# Shaping a minibinder against a DUF7793 protein

The target is a DUF7793 domain-containing protein from a Flavobacteriales bacterium. Its site combines nonpolar helix and loop side chains with exposed backbone and acidic residues. The 80-residue binder meets it with three helices and a long loop.

Target sequence: MSAQRTIETRLATIELVRPDVVVIRYHEGIQFSTDGIAEVIASCERITDDPAFGVIGVLPNDGEMDLGAMQQEHSTAGFEHRVRAHALVASDGLFKRLTEIHYAYHPQPYEIRMFTSEQEAMAWVLTVLAK

Starting binder: VSARIERIADRMIEILGKLPPHMVLGSPKANLTDEGFKKFFRQVARQAIDEDPLFAGLSEEEKDALADEAAEVLLERLRQ

The predicted pose of the binder on its target:
Amino acid sequence: MSAQRTIETRLATIELVRPDVVVIRYHEGIQFSTDGIAEVIASCERITDDPAFGVIGVLPNDGEMDLGAMQQEHSTAGFEHRVRAHALVASDGLFKRLTEIHYAYHPQPYEIRMFTSEQEAMAWVLTVLAK
Amino acid sequence: VSARIERIADRMIEILGKLPPHMVLGSPKANLTDEGFKKFFRQVARQAIDEDPLFAGLSEEEKDALADEAAEVLLERLRQ
Repeated sequence: MSAQRTIETRLATIELVRPDVVVIRYHEGIQFSTDGIAEVIASCERITDDPAFGVIGVLPNDGEMDLGAMQQEHSTAGFEHRVRAHALVASDGLFKRLTEIHYAYHPQPYEIRMFTSEQEAMAWVLTVLAK
Repeated sequence: VSARIERIADRMIEILGKLPPHMVLGSPKANLTDEGFKKFFRQVARQAIDEDPLFAGLSEEEKDALADEAAEVLLERLRQ
């Protein structure tokens, strides 16, 4: 019997929607921090026992981008090798380009892709996991 | 587009790429408009200008004008 389907963290609610797919729902008005991101990552890896899983990140709607605040963070945390696909749900092609620039500087061992809907993100994640 | 603006835009891409690995995740959807990105890109452009000795002799007003132009150029480049 499944014991845990959700975990609350400072930055997000983590939900196990399939044995092999985790959804991260970021809270509105959050301030990102190294410790907060590490907590999200650890919770994703804890909520599922599956040796290979996908992650869907749903971004918050409110807040403001601030370069100084972003540069004050120093993070070495990342998903371990269990993550096969990381989808991000957002609506803007410019955000997609910014994300591509970012991950060119921070290569990840898994596929990362942007979508405009959770439904599209799920379909892609399942495709990657079936490989 | 002038050589100075291209130099600023290239440095801006480097600054954006070197942000911490997960800071992209904190980008709120409400600010993912051209105006939101332009406001943010002006911050990035001012840092690029302020760090570069080529521009050390410019007034704050001159730096702001270059930053506005570089932000527009980068926005257009990324929208292509």

Every structure and outcome here is computed, and none is measured in a laboratory. Mutations always belong to the binder, and each design is built on the current lead and compared with it.

## The binder's long loop

Problem: Pro21 lies against target His106 and makes backbone hydrogen bonds with His102 and Tyr103. Is Pro21Tyr neutral for binding?

Solution: No, it is predicted to help, and becomes the current lead. Tyr21 packs on target Met70 and Glu73, while binder His22 gains a hydrogen bond to target Thr99. Replacing the rigid proline may let the loop settle differently.

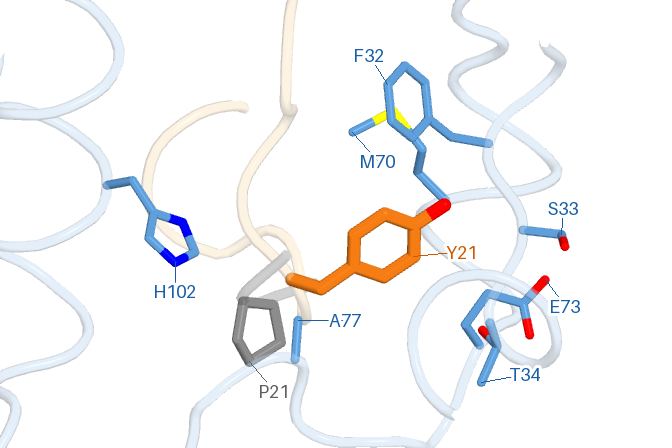
Pro21Tyr near target Met70, Glu73 and His102, with the old side chain gray, the new one orange and target residues blue. Dashes in these pictures mark polar contacts in a single prediction; the discussion ignores those that don't recur across predictions.

Problem: Lys18 in helix 1 touches target Tyr105. In the loop, Ser27 has no steady partner and Asn31 touches target Asp62. What happens to binding with Lys18Thr + Ser27Leu + Asn31Gln?

Solution: It likely stays put, so the lead stands. Thr18 keeps its partner, Leu27 reaches target Met65 and Met70, and Gln31 forms a backbone hydrogen bond with target Gly63. New contacts need not bring a gain.

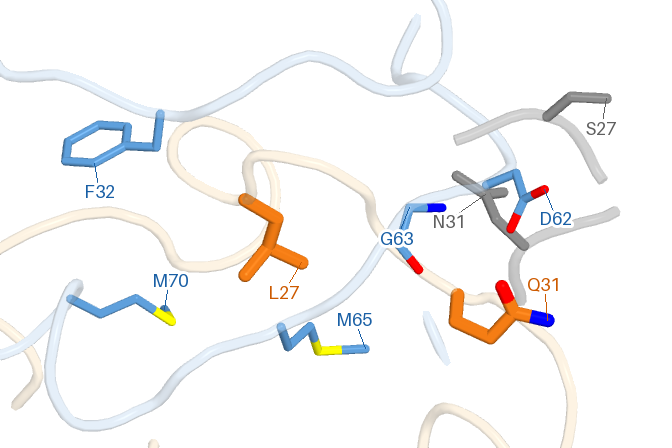
Ser27Leu and Asn31Gln, overlaid near target Gly63, Met65 and Met70.

Problem: Loop residue Pro20 rests on target Met70 and Gln71, while Pro28 lacks a steady contact. Does Pro20Phe + Pro28Asn hold on as well as before?

Solution: No, the predicted hold is weaker, and no reliable placement emerges. Losing two prolines may leave the loop too flexible.

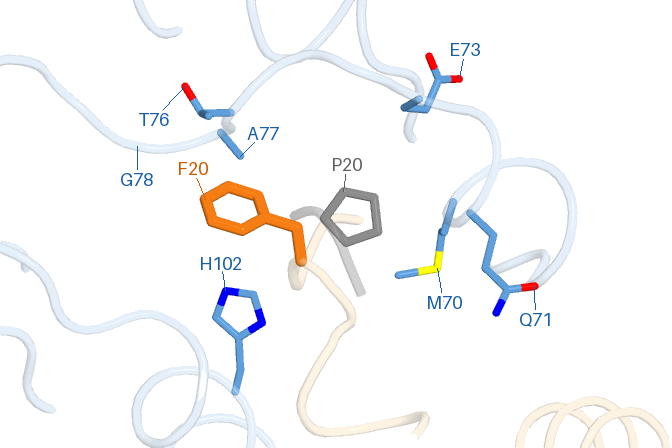
Pro20Phe, laid onto the earlier pose near target Met70, Gln71 and Glu73.

## Helices 2 and 3

Problem: Val44 in helix 2 touches target Leu67, and Leu78 in helix 3 touches target Leu94 and Arg97. If built, would Val44Leu + Leu78Lys beat the current lead?

Solution: Probably not; it is predicted to fall far short, with its position on the target uncertain. Lysine would put a positive charge beside a leucine and an arginine, a plausible cause, though the mutations are not separated.

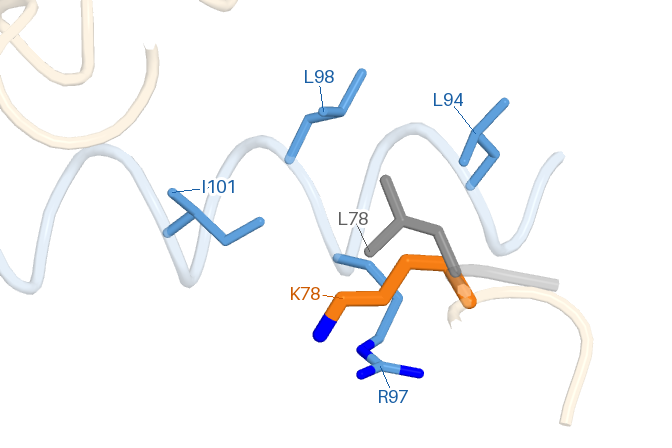
Leu78Lys, laid onto the earlier pose near target Leu94 and Arg97.

Problem: In helix 2, Phe40 sits against target Met65, Leu67 and Met70, and Val44 shares Leu67. Would Phe40Trp + Val44Leu make binding worse or better?

Solution: Worse, by prediction, and the complex has no dependable arrangement. Enlarging two neighbors together may overfill this patch.

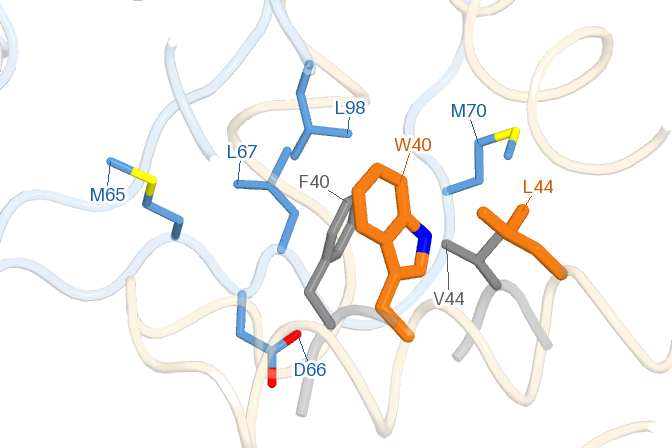
Phe40Trp and Val44Leu near target Met65, Leu67 and Met70.

Problem: Arg79 in helix 3 forms a salt bridge with target Asp92 and leans on Leu94. Could you say whether Arg79Ile hurts the interaction?

Solution: Yes, it likely does. Ile79 finds no steady partner, and two loop contacts also disappear. Isoleucine cannot pair with a charge and probably lacks arginine's reach.

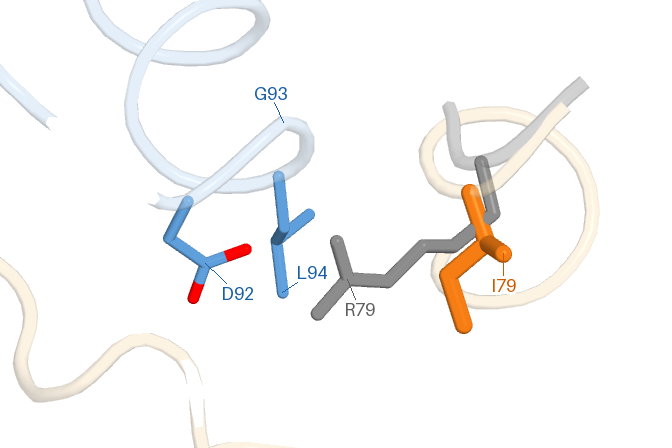
Arg79Ile near target Asp92 and Leu94.

## The middle of the loop

Problem: Pro20 rests on target Met70 and Gln71, and Met23 on target Leu98. Is Pro20Tyr + Met23Ser a neutral change?

Solution: No, it is predicted to be detrimental. The binder shifts: Tyr20 meets target Gln72 and Glu73, Ser23 only grazes the surface, and helix 1 loses target Ile101 and Tyr105. Both aromatic replacements of Pro20 fare badly, although neither comes alone.

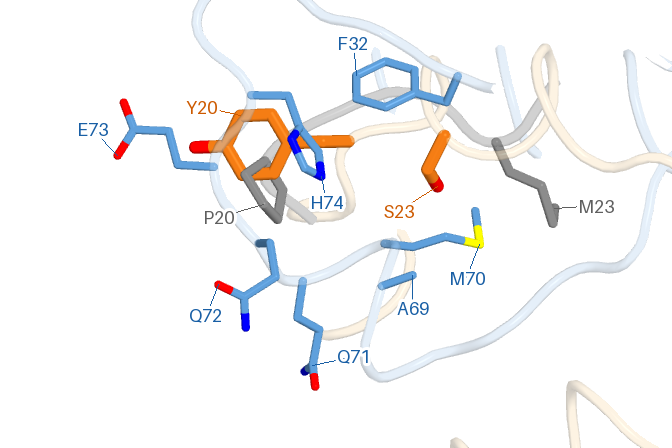
Pro20Tyr and Met23Ser, overlaid near target Met70, Gln72, Glu73 and His74.

Problem: Loop residue Gly26 has no steady partner, and Val44 touches target Leu67. What happens to binding with Gly26Phe + Val44Leu?

Solution: It is expected to stay about level, and the lead is unchanged. Phe26 gains target Met70, but binder His22 loses target Thr99 and His102, perhaps an even trade. Leu44 keeps its contact, suggesting that its companion mutations matter more in the earlier losses.

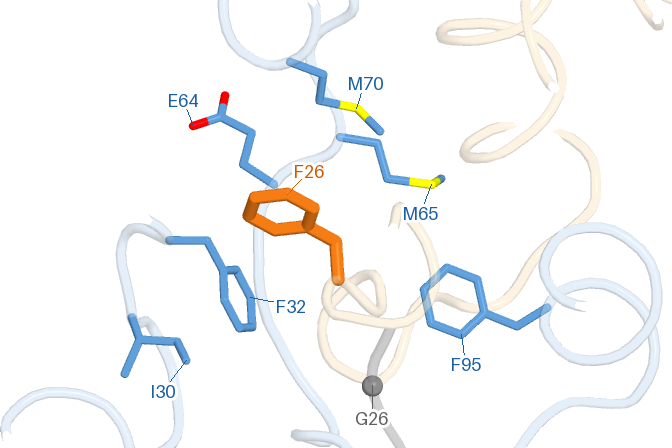
Gly26Phe, overlaid near target Phe32, Met65 and Met70.

Problem: His22 hydrogen-bonds to target Thr99 and touches His102 and Tyr103, while Met23 touches target Leu98. Does His22Phe + Met23Pro hold on as well?

Solution: Yes, and even better in the prediction, so both mutations are kept. Phe22 gives up the hydrogen bond but adds target Leu88, and Pro23 retains Leu98. Extra nonpolar packing, a stiffer loop, or both may be responsible.

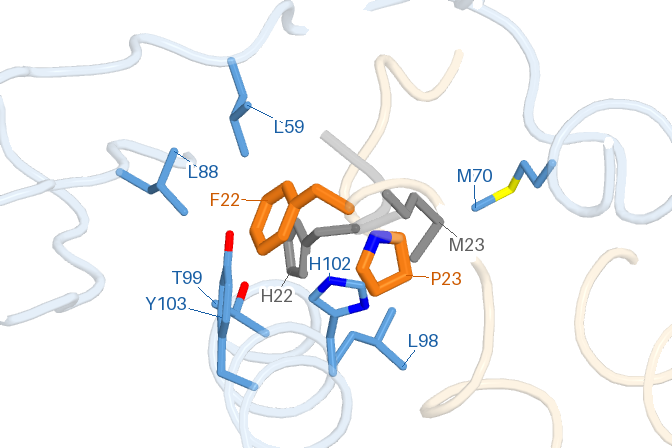
His22Phe and Met23Pro near target Leu88, Leu98, Thr99 and His102.

Problem: Phe22 now sits among target Leu88, Thr99, His102 and Tyr103. Farther along the loop, Leu32 touches target Asn61 and Phe95. Would Phe22Asn + Leu32Asp outbind the current lead?

Solution: Most likely, yes, and it takes over. Asn22 hydrogen-bonds to target Thr99 and, through backbone, His102, while Asp32 makes no steady contact. A small amide may suit these polar partners, though neither mutation is isolated.

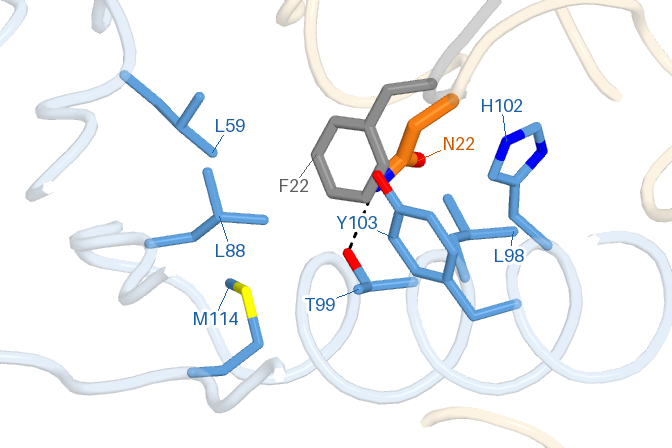
Phe22Asn near target Thr99, His102 and Tyr103.

## The loop and helices together

Problem: Tyr21 packs on target Phe32, Met70 and Glu73, Val44 on target Leu67, and Leu78 on target Leu94 and Arg97. Would Tyr21Pro + Val44Arg + Leu78Phe make binding worse or better?

Solution: Far worse, as modelled, with no trustworthy pose. The design undoes the helpful tyrosine, puts a charge beside target Leu67 and enlarges binder residue 78. Any of these could contribute.

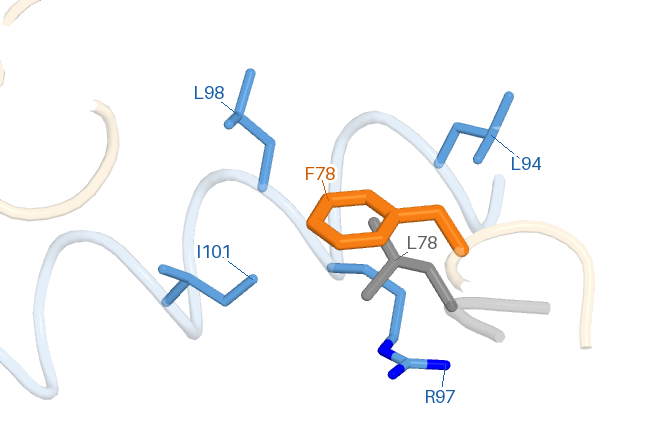
Leu78Phe near target Leu94, Arg97 and Leu98.

Problem: Ala9 in helix 1 and Gly36 in helix 2 have no steady partners, while Gly26 now shares a backbone hydrogen bond with target Met65. Is Ala9Leu + Gly26Ala + Gly36Arg likely to hurt?

Solution: No, it is expected to help, and all three carry forward. Ala26 packs on target Met65, Arg36 brushes target Gly63, Glu64 and Met65, and Leu9 has no steady contact. Binder Lys29 gains a backbone bond to target Asn61, while binder Lys39 loses its salt bridge. Replacing glycines may steady the binder.

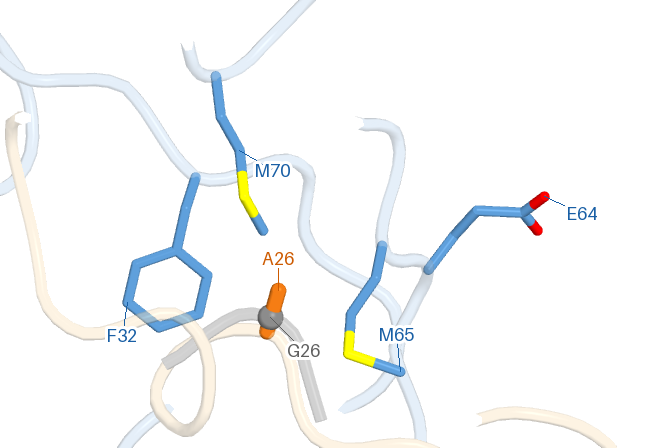
Gly26Ala near target Phe32, Glu64 and Met65.

Problem: In the loop, Asn22 bonds to target Thr99, Leu25 packs on target Tyr26, Phe32 and Ile37, and Ala26 touches target Met65. Is Asn22Tyr + Leu25Trp + Ala26Ser neutral?

Solution: No, predicted binding declines. Tyr22 lacks the hydrogen bond, Trp25 moves to target Met65 and Phe95, and Ser26 bonds to target Ser91. Binder Ser27 loses two hydrogen bonds, so the added bulk seems to displace the loop.

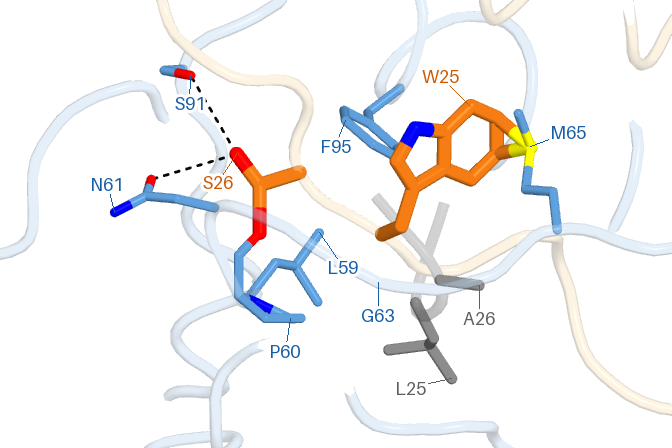
Leu25Trp and Ala26Ser, overlaid near target Met65, Ser91 and Phe95.

Problem: Gly17 in helix 1 makes a backbone hydrogen bond with target His106. What happens to binding with Gly17Val?

Solution: It likely drops sharply. Val17 keeps that bond and adds target Ile101 and Tyr105, but binder Lys18, Leu19 and Tyr21 each lose a contact. The branched side chain probably disturbs a close approach that glycine permits.

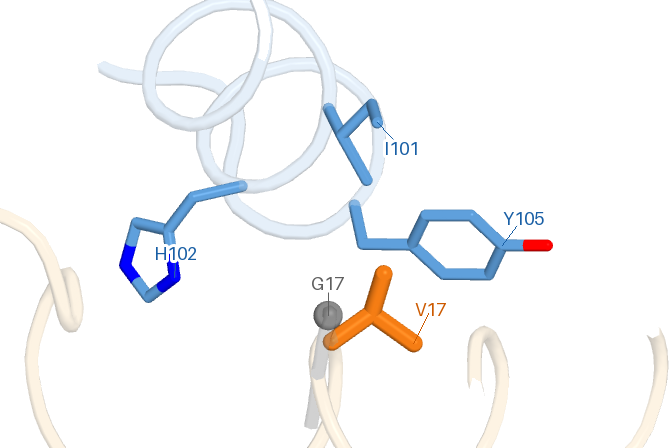
Gly17Val near target Ile101, His102 and Tyr105.

Problem: Loop residue Val24 touches target Leu59, Phe95 and Leu98. Phe37 in helix 2 touches target Met65, Leu94, Phe95 and Leu98. Does Val24Gly + Phe37Tyr hold on as well?

Solution: Yes, and better by prediction, making it the current lead. Tyr37 keeps most of the packing and hydrogen-bonds to the backbone of target Leu94. Gly24 makes only light contact, while binder Pro20 gains a backbone bond with target Thr76. The hydroxyl or a freer loop could explain the gain.

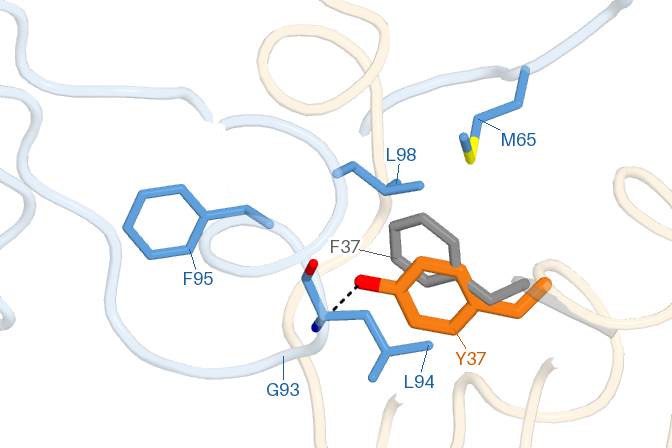
Phe37Tyr near target Met65, Leu94 and Leu98.

Problem: Gly24 skims target Leu59, Phe95, Leu98 and Thr99, while Pro53, in a later loop, has no steady partner. Would Gly24Asp + Pro53Glu beat the current lead?

Solution: Probably not; predicted binding falls far short. Asp24 meets target Leu88, Glu53 stays unengaged, and binder Pro20 and Tyr21 lose hydrogen bonds. Burying a charge in nonpolar surroundings is a likely cost, though losing Pro53 may also matter.

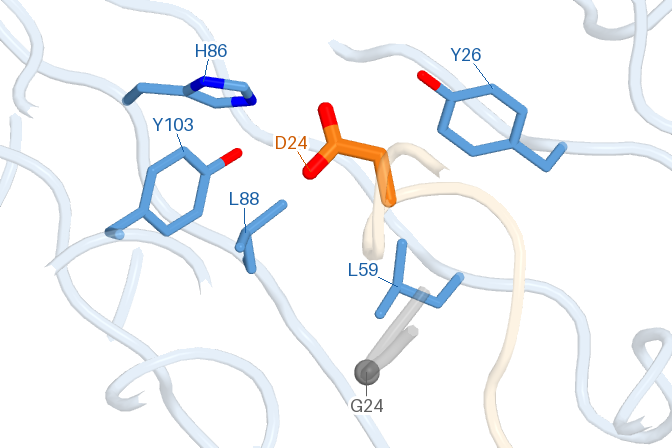
Gly24Asp, overlaid near target Leu59, Leu88 and Tyr103.

## The whole interface

The best design is the lead produced by Val24Gly + Phe37Tyr, with a confidently modelled interface and far better predicted binding than the start. Altogether it carries Ala9Leu + Pro21Tyr + His22Asn + Met23Pro + Val24Gly + Gly26Ala + Leu32Asp + Gly36Arg + Phe37Tyr.

Final binder: VSARIERILDRMIEILGKLPYNPGLASPKANDTDERYKKFFRQVARQAIDEDPLFAGLSEEEKDALADEAAEVLLERLRQ

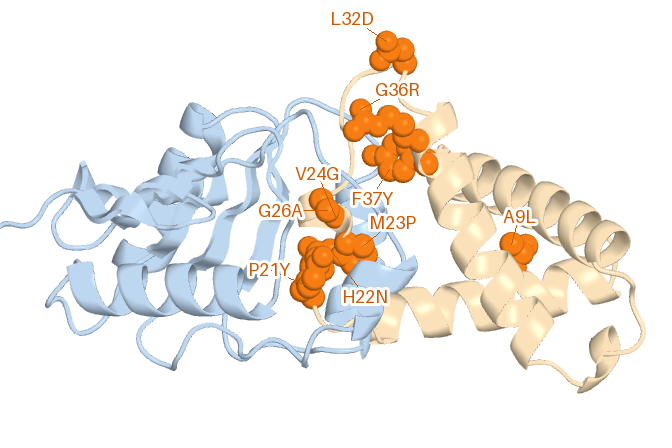
The final complex, with the target pale blue, the binder pale orange and side chains that differ from the start as orange spheres.

In the binder's loop, the predictions favor Tyr21 against target Phe32, Met70 and Glu73, the clearest single gain. Evidence from combined mutations supports prolines at 20 and 23, Asn22 bonding to target Thr99, a moderately sized Leu25, and small residues at 24 and 26.

On the binder's helices, they favor Gly17 near target His106 and nonpolar packing from Phe40 and Val44 around target Leu67. Tyr37, Leu78 and the long Arg79 gather around target Leu94, while Arg36 ends up forming salt bridges with target Asp62 and Glu64.

The predictions argue against valine at binder position 17 and isoleucine at 79. Less certainly, they discourage charges at 24, 44 and 78, aromatic rings at 20, and tryptophan at 25 or 40.